The binder covered a stretch of beta strands and their adjoining loops on its target, a YbjN domain-containing protein from Cyanobacteriota. This surface mixed exposed leucines with polar and acidic side chains, and the 92-residue minibinder met it mainly through its fourth and fifth helices. All structures and binding effects here were computed, not measured, and may be mistaken.

Target: MAISFVNHAQELTYNRTLDYLKSSMFKDSMHVLEDEPKFNLLYKETTLIEVEVLPWEIHPWEDSEVAIVRASSHITVGSTVDADLIQFLLSENRKMRFGAFQLDEAGQILFVHSILGGENMDLLELESCLLSVAAIATRYDDIITATSPYSA

Starting binder: EEELSYADAEEIIDELLSERVFDEVADEDDDDPDDVVSAVAPLLARFAMYAASMDPDSFNYFLYQLYKRVMKRVKNPKVKKRIREIFFQLLR

Predicted complex (target, then binder):
Amino acid sequence: MAISFVNHAQELTYNRTLDYLKSSMFKDSMHVLEDEPKFNLLYKETTLIEVEVLPWEIHPWEDSEVAIVRASSHITVGSTVDADLIQFLLSENRKMRFGAFQLDEAGQILFVHSILGGENMDLLELESCLLSVAAIATRYDDIITATSPYSA
Amino acid sequence: EEELSYADAEEIIDELLSERVFDEVADEDDDDPDDVVSAVAPLLARFAMYAASMDPDSFNYFLYQLYKRVMKRVKNPKVKKRIREIFFQLLR
């Protein structure tokens, strides 16, 4: 089954992202899904980065086709995500120049950073986005696991 | 609800990591990678079966949690490489 793109901006952004990844540090540590505009990447063999190419619908201007690249990584917090941890990570968002910790619909923690796609998507910005998500996810996984009495 | 909860998934991960066959292979440096993969691959497949009803994001999250814990315990680089390949094959 092939990917069904919503608009040309999404398709262009996807193809540019794929081309970048194939020649990047992730070329031997990526998984390209066959039927979704999504990539799974491993950073340093252990940190999973999920990359989605999405149409941008939050602030639609009717005549504009816009897409983004969204990179995210779930944070390992052991068996418990409690209110104190959530408050800590929310306050840590103040230190982030780009991206933020978020809760997904199931209440698990991830760090997310998105960039604008399109014909003029800056590949250095794309690389920075992926590495920032990887570095933040790796760092906070280590910190939370090392200091939490609730780590499994 | 009939969906696997996050607490239930964490319990399943703990049970899988306590399997005796896993303990026998996880600490050895010189094991034949194919033999070790044959012992570990069923654990990953069993987890994928338990989590099959989850949405893709939740499934990937728990598979990733299991992967990280397995990779902390496995020492043999050849086994790590094979487990990584299996992990990617299971991701949604």

Each mutant was built on, and compared with, the working design, meaning the best one up to that point.

## Mutant 1: Y61N

Y61N came out ahead in the prediction. In helix 4, the binder's Tyr61 had rested against the target's His74 and Gln108, hydrogen bonding to the latter. The smaller Asn61 kept only His74, while the backbone of binder Arg92 gained a hydrogen bond to target Lys38. Removing the ring may have let the binder settle differently. This became the working design.

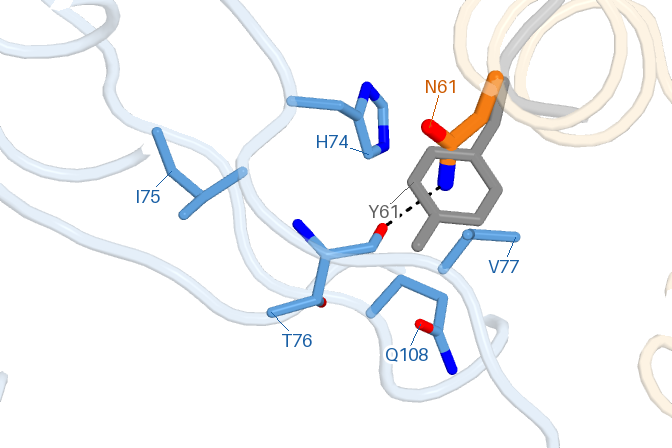
Y61N beside target His74 and Gln108, with the old side chain gray, the new one orange and target residues blue. Here and below, any dashes link polar atoms that lie close in one sampled model; the text counts only contacts that most of the models share.

## Mutant 2: Y64L

Y64L left predicted affinity essentially unchanged. Tyr64, in helix 4, had hydrogen bonded to the target backbone at Thr46 and Leu48 and touched Thr47 and Leu48. Leucine retained just the Leu48 packing. Elsewhere, binder Lys68 reached target Thr46 and binder Phe88 lost target Asn40. The tyrosine seemed dispensable, but the mutation was not kept.

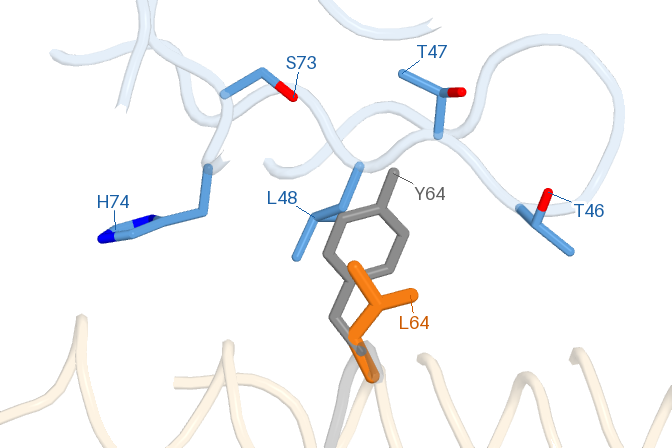
Y64L near target Thr46, Thr47 and Leu48.

## Mutant 3: A7D and Q65E

With A7D and Q65E, predicted affinity fell sharply. Ala7 in helix 1 had only grazed target Ser79, and Asp7 made no lasting contact. In helix 4, Glu65 lay against target Val77 just as Gln65 had. These contacts did not explain the loss, though adding negative charge near an acidic target may have contributed. Both were dropped.

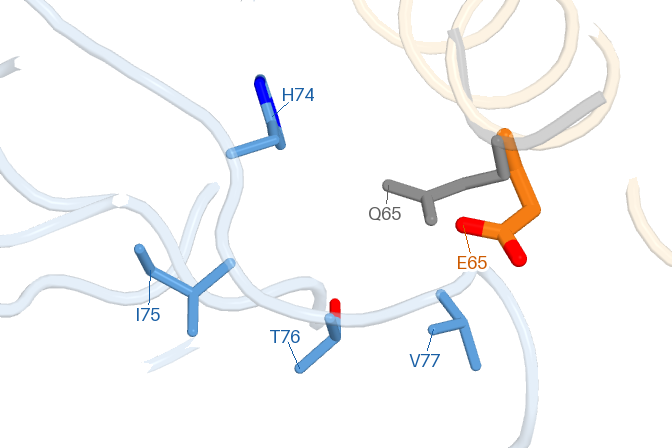
Q65E near target Thr76 and Val77.

## Mutant 4: N60S and F88Q

N60S with F88Q gave a large predicted loss. Asn60 in helix 4 had hydrogen bonded to target Glu50, and Phe88 in helix 5 had spread across target Ser29, Met30, His31, Asn40 and Leu42. The mutant could not be placed reliably on the target. Serine's shorter reach or the missing aromatic face could have been responsible, and neither mutation was retained.

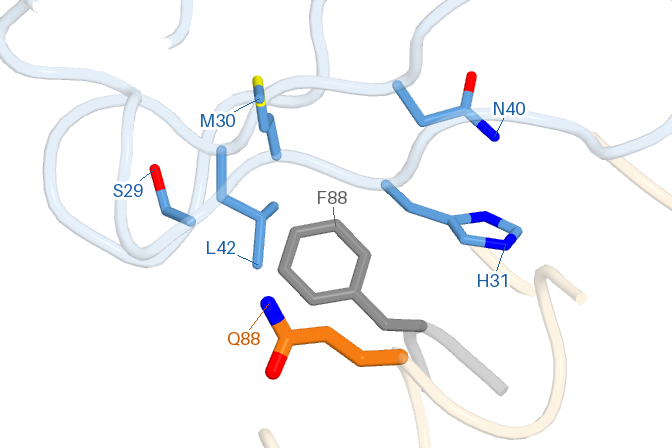
F88Q near target Met30, His31, Asn40 and Leu42.

## Mutant 5: N60H and F88L

The N60H and F88L mutant finished far behind in the prediction. Its binding geometry was also too uncertain to interpret. Leucine preserved hydrophobicity without phenylalanine's broad, flat ring, while histidine changed the shape of the group facing target Glu50. The effects could not be separated, and the working design stayed as it was.

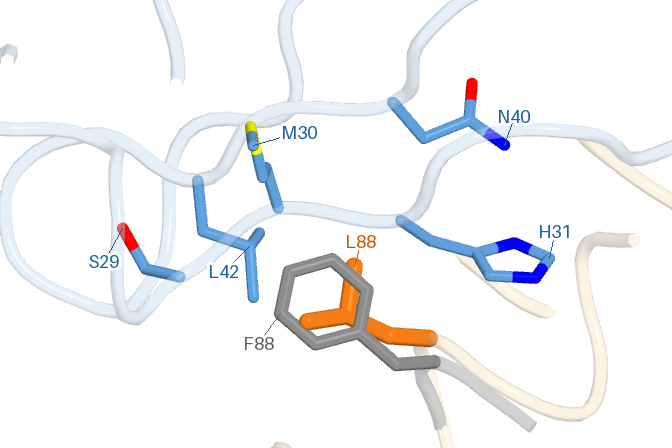
F88L near target Met30, His31, Asn40 and Leu42.

## Mutant 6: N61H and F87L

Predicted affinity fell with N61H and F87L. His61 kept target His74 and recovered the packing and hydrogen bond with Gln108, but in helix 5, Leu87 lost the contact Phe87 had made with target Leu42. That lost hydrophobic contact was a plausible cause, although the return of a ring at 61 may also have hurt. Both were discarded.

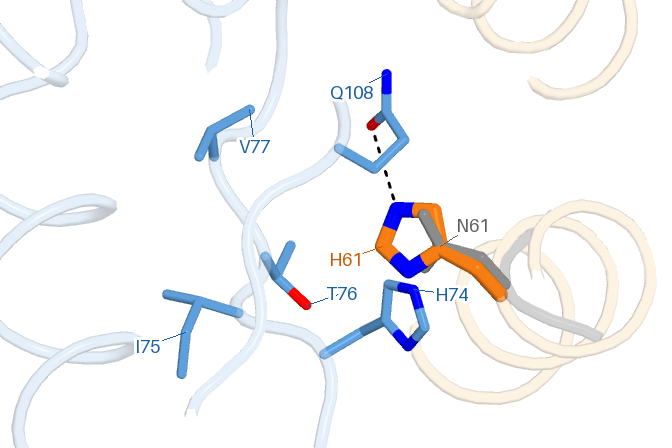
N61H near target His74 and Gln108.

## Mutant 7: D57R and Y64N

D57R together with Y64N produced a predicted gain. Asp57 in helix 4 had sat near the like-charged target Glu50; Arg57 removed that pairing and lay against His74, albeit near the target's Arg70. Asn64 preserved the hydrogen bond to the Thr46 backbone and the Leu48 packing. Binder Tyr67 and Lys68 both reached Thr46, while Phe88 lost target Asn40 and a backbone hydrogen bond to His31. Charge relief and a closer fit could each have helped, and both mutations joined the working design.

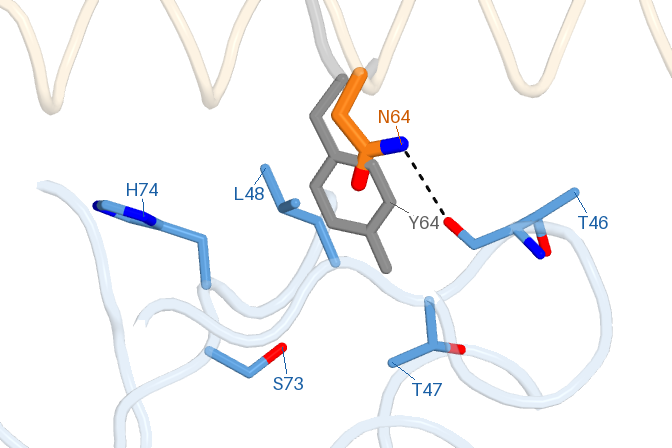
Y64N near target Thr46, Thr47 and Leu48.

## Mutant 8: N64K and R92M

A steep predicted loss followed N64K and R92M. Asn64 had engaged target Thr46 and Leu48, and the binder's terminal Arg92 had bonded to target Lys38, but no dependable complex emerged for the mutant. Since Arg92 used its backbone, which methionine shares, the lysine was the likelier suspect. Neither was kept.

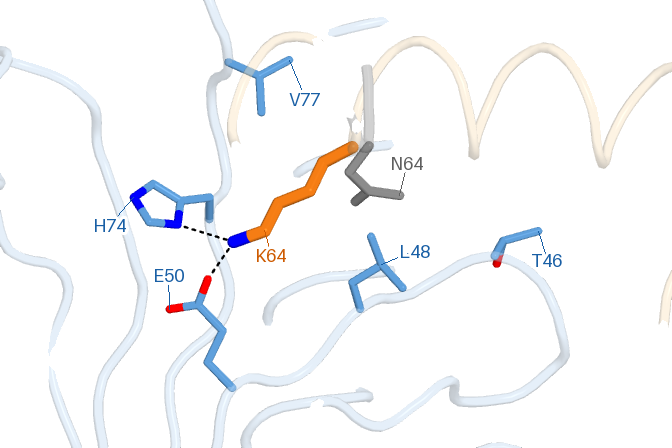
N64K near target Thr46, Leu48 and Glu50.

## Mutant 9: V36A and R57E

V36A plus R57E came out about level in the prediction. Position 36, in helix 3, made no persistent target contact with either side chain. Glu57 still touched target His74 and exchanged one like-charged neighbor, Arg70, for another, Asp104, which may explain the similar result. The working design was unchanged.

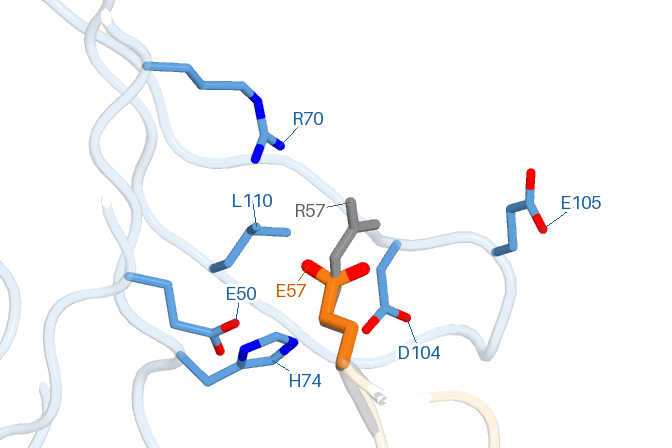
R57E near target Arg70, His74 and Asp104.

## Mutant 10: N64W and R84Q

N64W and R84Q lowered predicted affinity. Trp64 touched target Leu42, Thr46 and Leu48 but lacked asparagine's hydrogen bond to the Thr46 backbone. In helix 5, Gln84 kept Leu42 while giving up arginine's bond to the backbone of target Asp28. Binder Tyr67 lost Thr46 and Phe87 lost Leu42, suggesting that the bulky indole displaced its neighbors. The pair was rejected.

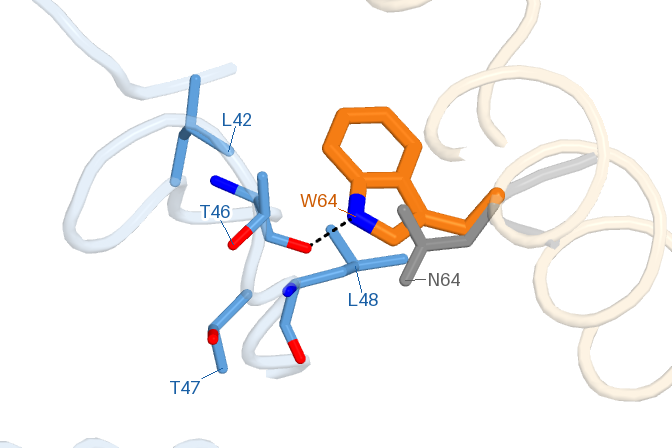
N64W near target Leu42, Thr46 and Leu48.

## Mutant 11: Y6L and R84Q

Predicted affinity rose with Y6L and R84Q. In helix 1, Tyr6 had contacted target Ala106 and Gln108, whereas Leu6 met Gly78 and Gln108. Gln84 again kept Leu42 without the Asp28 bond. Binder Phe62 reached target Gly78, Lys80 formed a salt bridge with target Glu45, and Phe88 regained Asn40. Neither mutation could be credited alone, but the result pointed toward tryptophan as the problem in mutant 10. Both were carried forward.

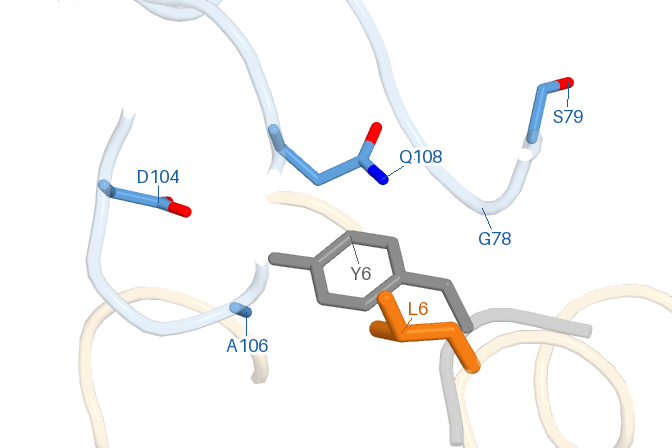
Y6L near target Gly78, Ala106 and Gln108.

## Mutant 12: N60D

N60D alone put the binder far behind in the prediction. Asn60 had hydrogen bonded to target Glu50, and the similarly sized aspartate probably turned that attraction into repulsion. Binder Asn61 gained a bond to target Thr76, but Leu6 lost Gln108 and Phe62 lost Gly78. Asn60 stayed.

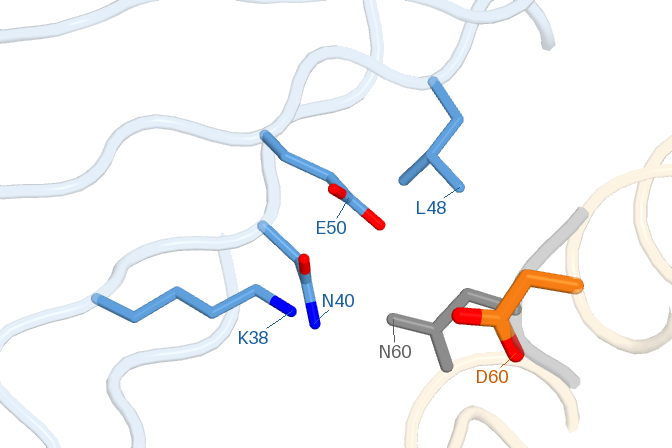
N60D near target Leu48 and Glu50.

## Mutant 13: F87V and F88Y

The combination of F87V and F88Y brought a predicted loss. Val87 no longer reached target Leu42. Tyr88 kept most of the phenylalanine's contacts and added hydrogen bonds to the backbone of target Ser29 and Met30, but lost Asn40. As in mutant 6, a smaller residue at 87 accompanied the decline, though the tyrosine could have contributed. Both phenylalanines remained.

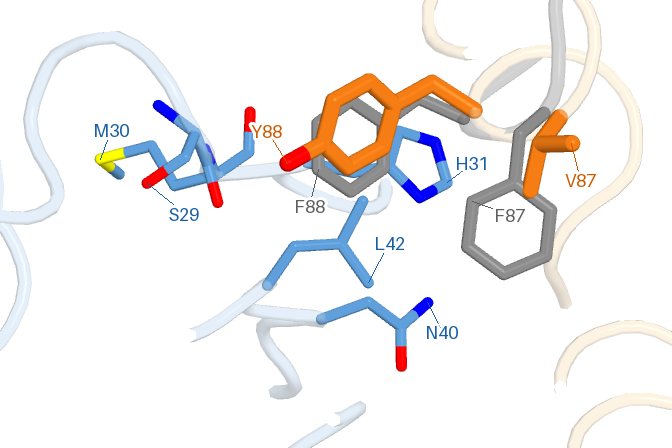
F88Y and F87V near target Ser29, Met30, Asn40 and Leu42.

## Mutant 14: N64K

On its own, N64K caused a large drop in predicted affinity. Asn64's contacts with target Thr46 and Leu48 gave way to an unresolved binding arrangement, as in mutant 8. Leucine had been tolerated without a hydrogen bond here, so placing a long, charged side chain against Leu48 seemed the likelier problem. Asn64 was retained.

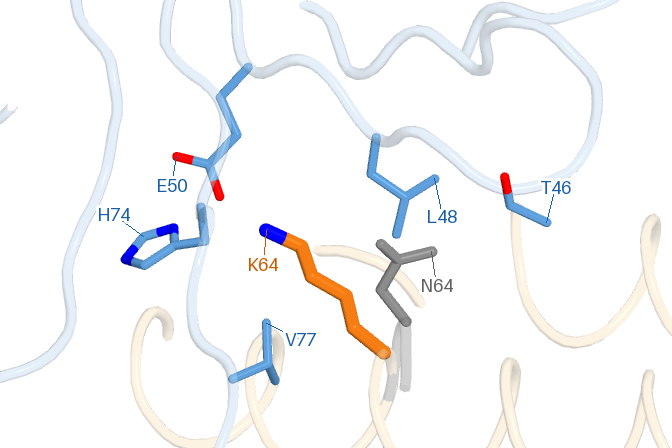
N64K near target Thr46, Leu48 and Glu50.

## Mutant 15: R57E

R57E by itself came out behind in the prediction. Arg57 now lay against both target His74 and Asp104, and glutamate kept those contacts while putting negative charge beside the aspartate. Repulsion was plausible, but mutant 9 had tolerated the same pairing alongside V36A, so the cost seemed to depend on the rest of the binder. Arg57 stayed.

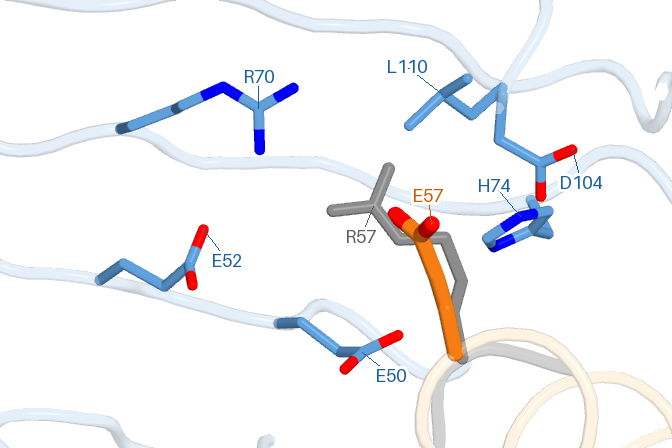
R57E near target Arg70, His74 and Asp104.

## Mutant 16: L6K and R57K

L6K with R57K made no real difference to predicted affinity. Lys6 kept target Gln108 but lost Gly78. Lys57 kept His74, left Asp104 and Arg70, and formed salt bridges with target Glu50 and Glu52. Either the changes offset each other or neither mattered much, and they were not adopted.

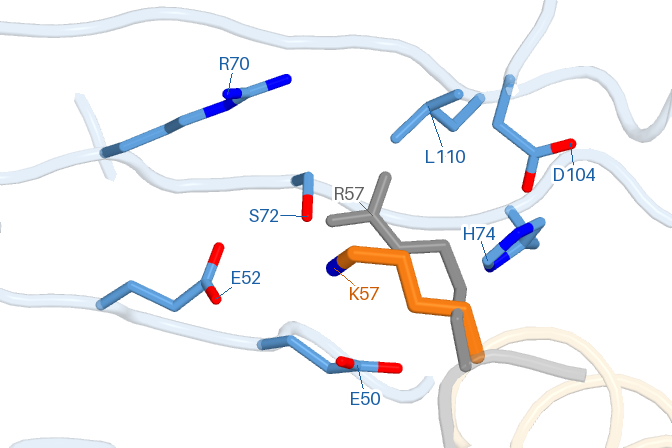
R57K near target Glu50, Glu52 and His74.

## Mutant 17: K68R and R92Q

For K68R and R92Q, the predicted loss was severe. Lys68 in helix 4 had touched target Thr46 and formed a salt bridge with Asp141, while Arg92's backbone had bonded to Lys38. The mutant's position on the target was left in doubt. Arginine's broader tip may have fitted poorly, or the positive side chain at 92 may have mattered. Both were set aside.

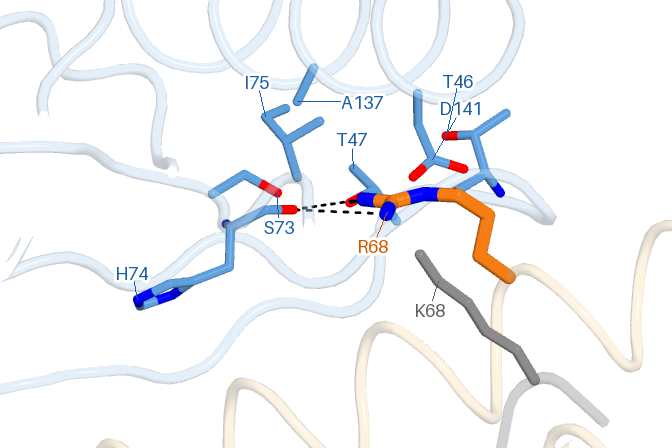
K68R near target Thr46 and Asp141.

## Mutant 18: A52S and V70I

A52S and V70I raised predicted affinity. Neither position 52, in a binder loop, nor position 70, in helix 4, made lasting target contact before or after. The contacts therefore offered no explanation, although a change in the binder's own packing or loop shape was possible. Both entered the working design.

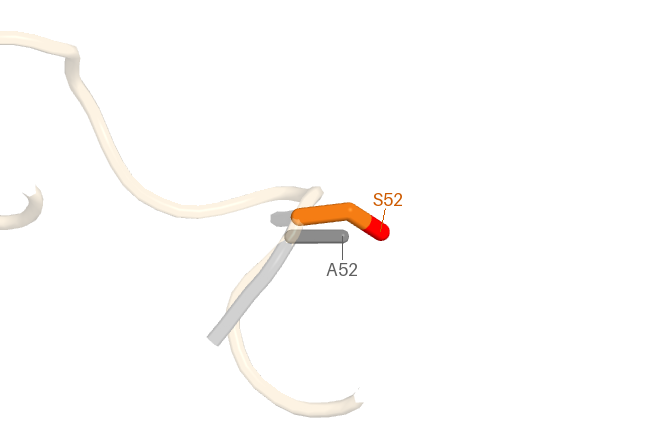
A52S, with no target residue close enough to be drawn.

## The resulting design

Mutant 18 was the best overall, carrying Y6L, A52S, D57R, Y61N, Y64N, V70I and R84Q. It came out far ahead of the starting binder in the prediction, with a confidently modelled interface.

Final binder: EEELSLADAEEIIDELLSERVFDEVADEDDDDPDDVVSAVAPLLARFAMYASSMDPRSFNNFLNQLYKRIMKRVKNPKVKKRIQEIFFQLLR

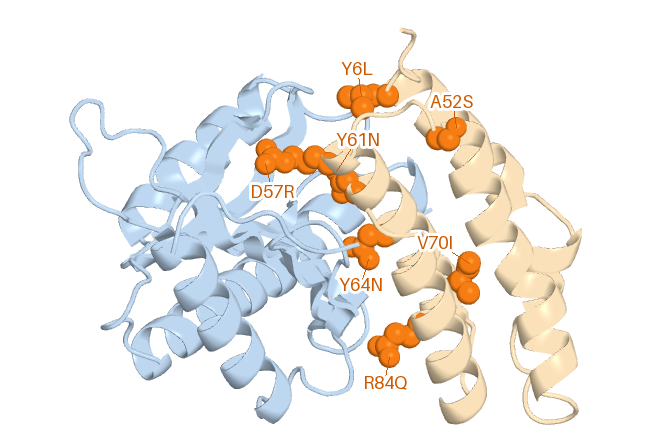
The whole final complex, with the target pale blue, the binder pale orange and side chains that differ from the start as orange spheres.

## What this target wanted

The predictions favored hydrophobic cover over the target's Leu42 and Leu48, supplied by binder Tyr67, Phe87, Phe88 and Leu91, with Phe88 extending across target Ser29 to His31. Every mutant that replaced either phenylalanine fell behind, although each carried a second mutation.

Along helix 4, they favored compact, neutral amides: Asn60 bonding to target Glu50, Asn61 beside His74, and Asn64 between the Thr46 backbone and Leu48. Leucine was also tolerated at 64. Positive side chains suited the acidic surroundings, with arginine or perhaps lysine at 57, Lys68 opposite target Asp141, and Lys80 opposite Glu45. At the edge, binder Leu6, Glu10, Phe62 and Gln65 covered the target's Val77 to Ser79 loop and nearby Gln108.

The clearest things to avoid, as predicted from single mutations, were aspartate at 60 and lysine at 64, followed by glutamate at 57 in some contexts. Paired mutations also cautioned against tryptophan at 64, added acids at 7 and 65, and replacing Lys68 or Arg92.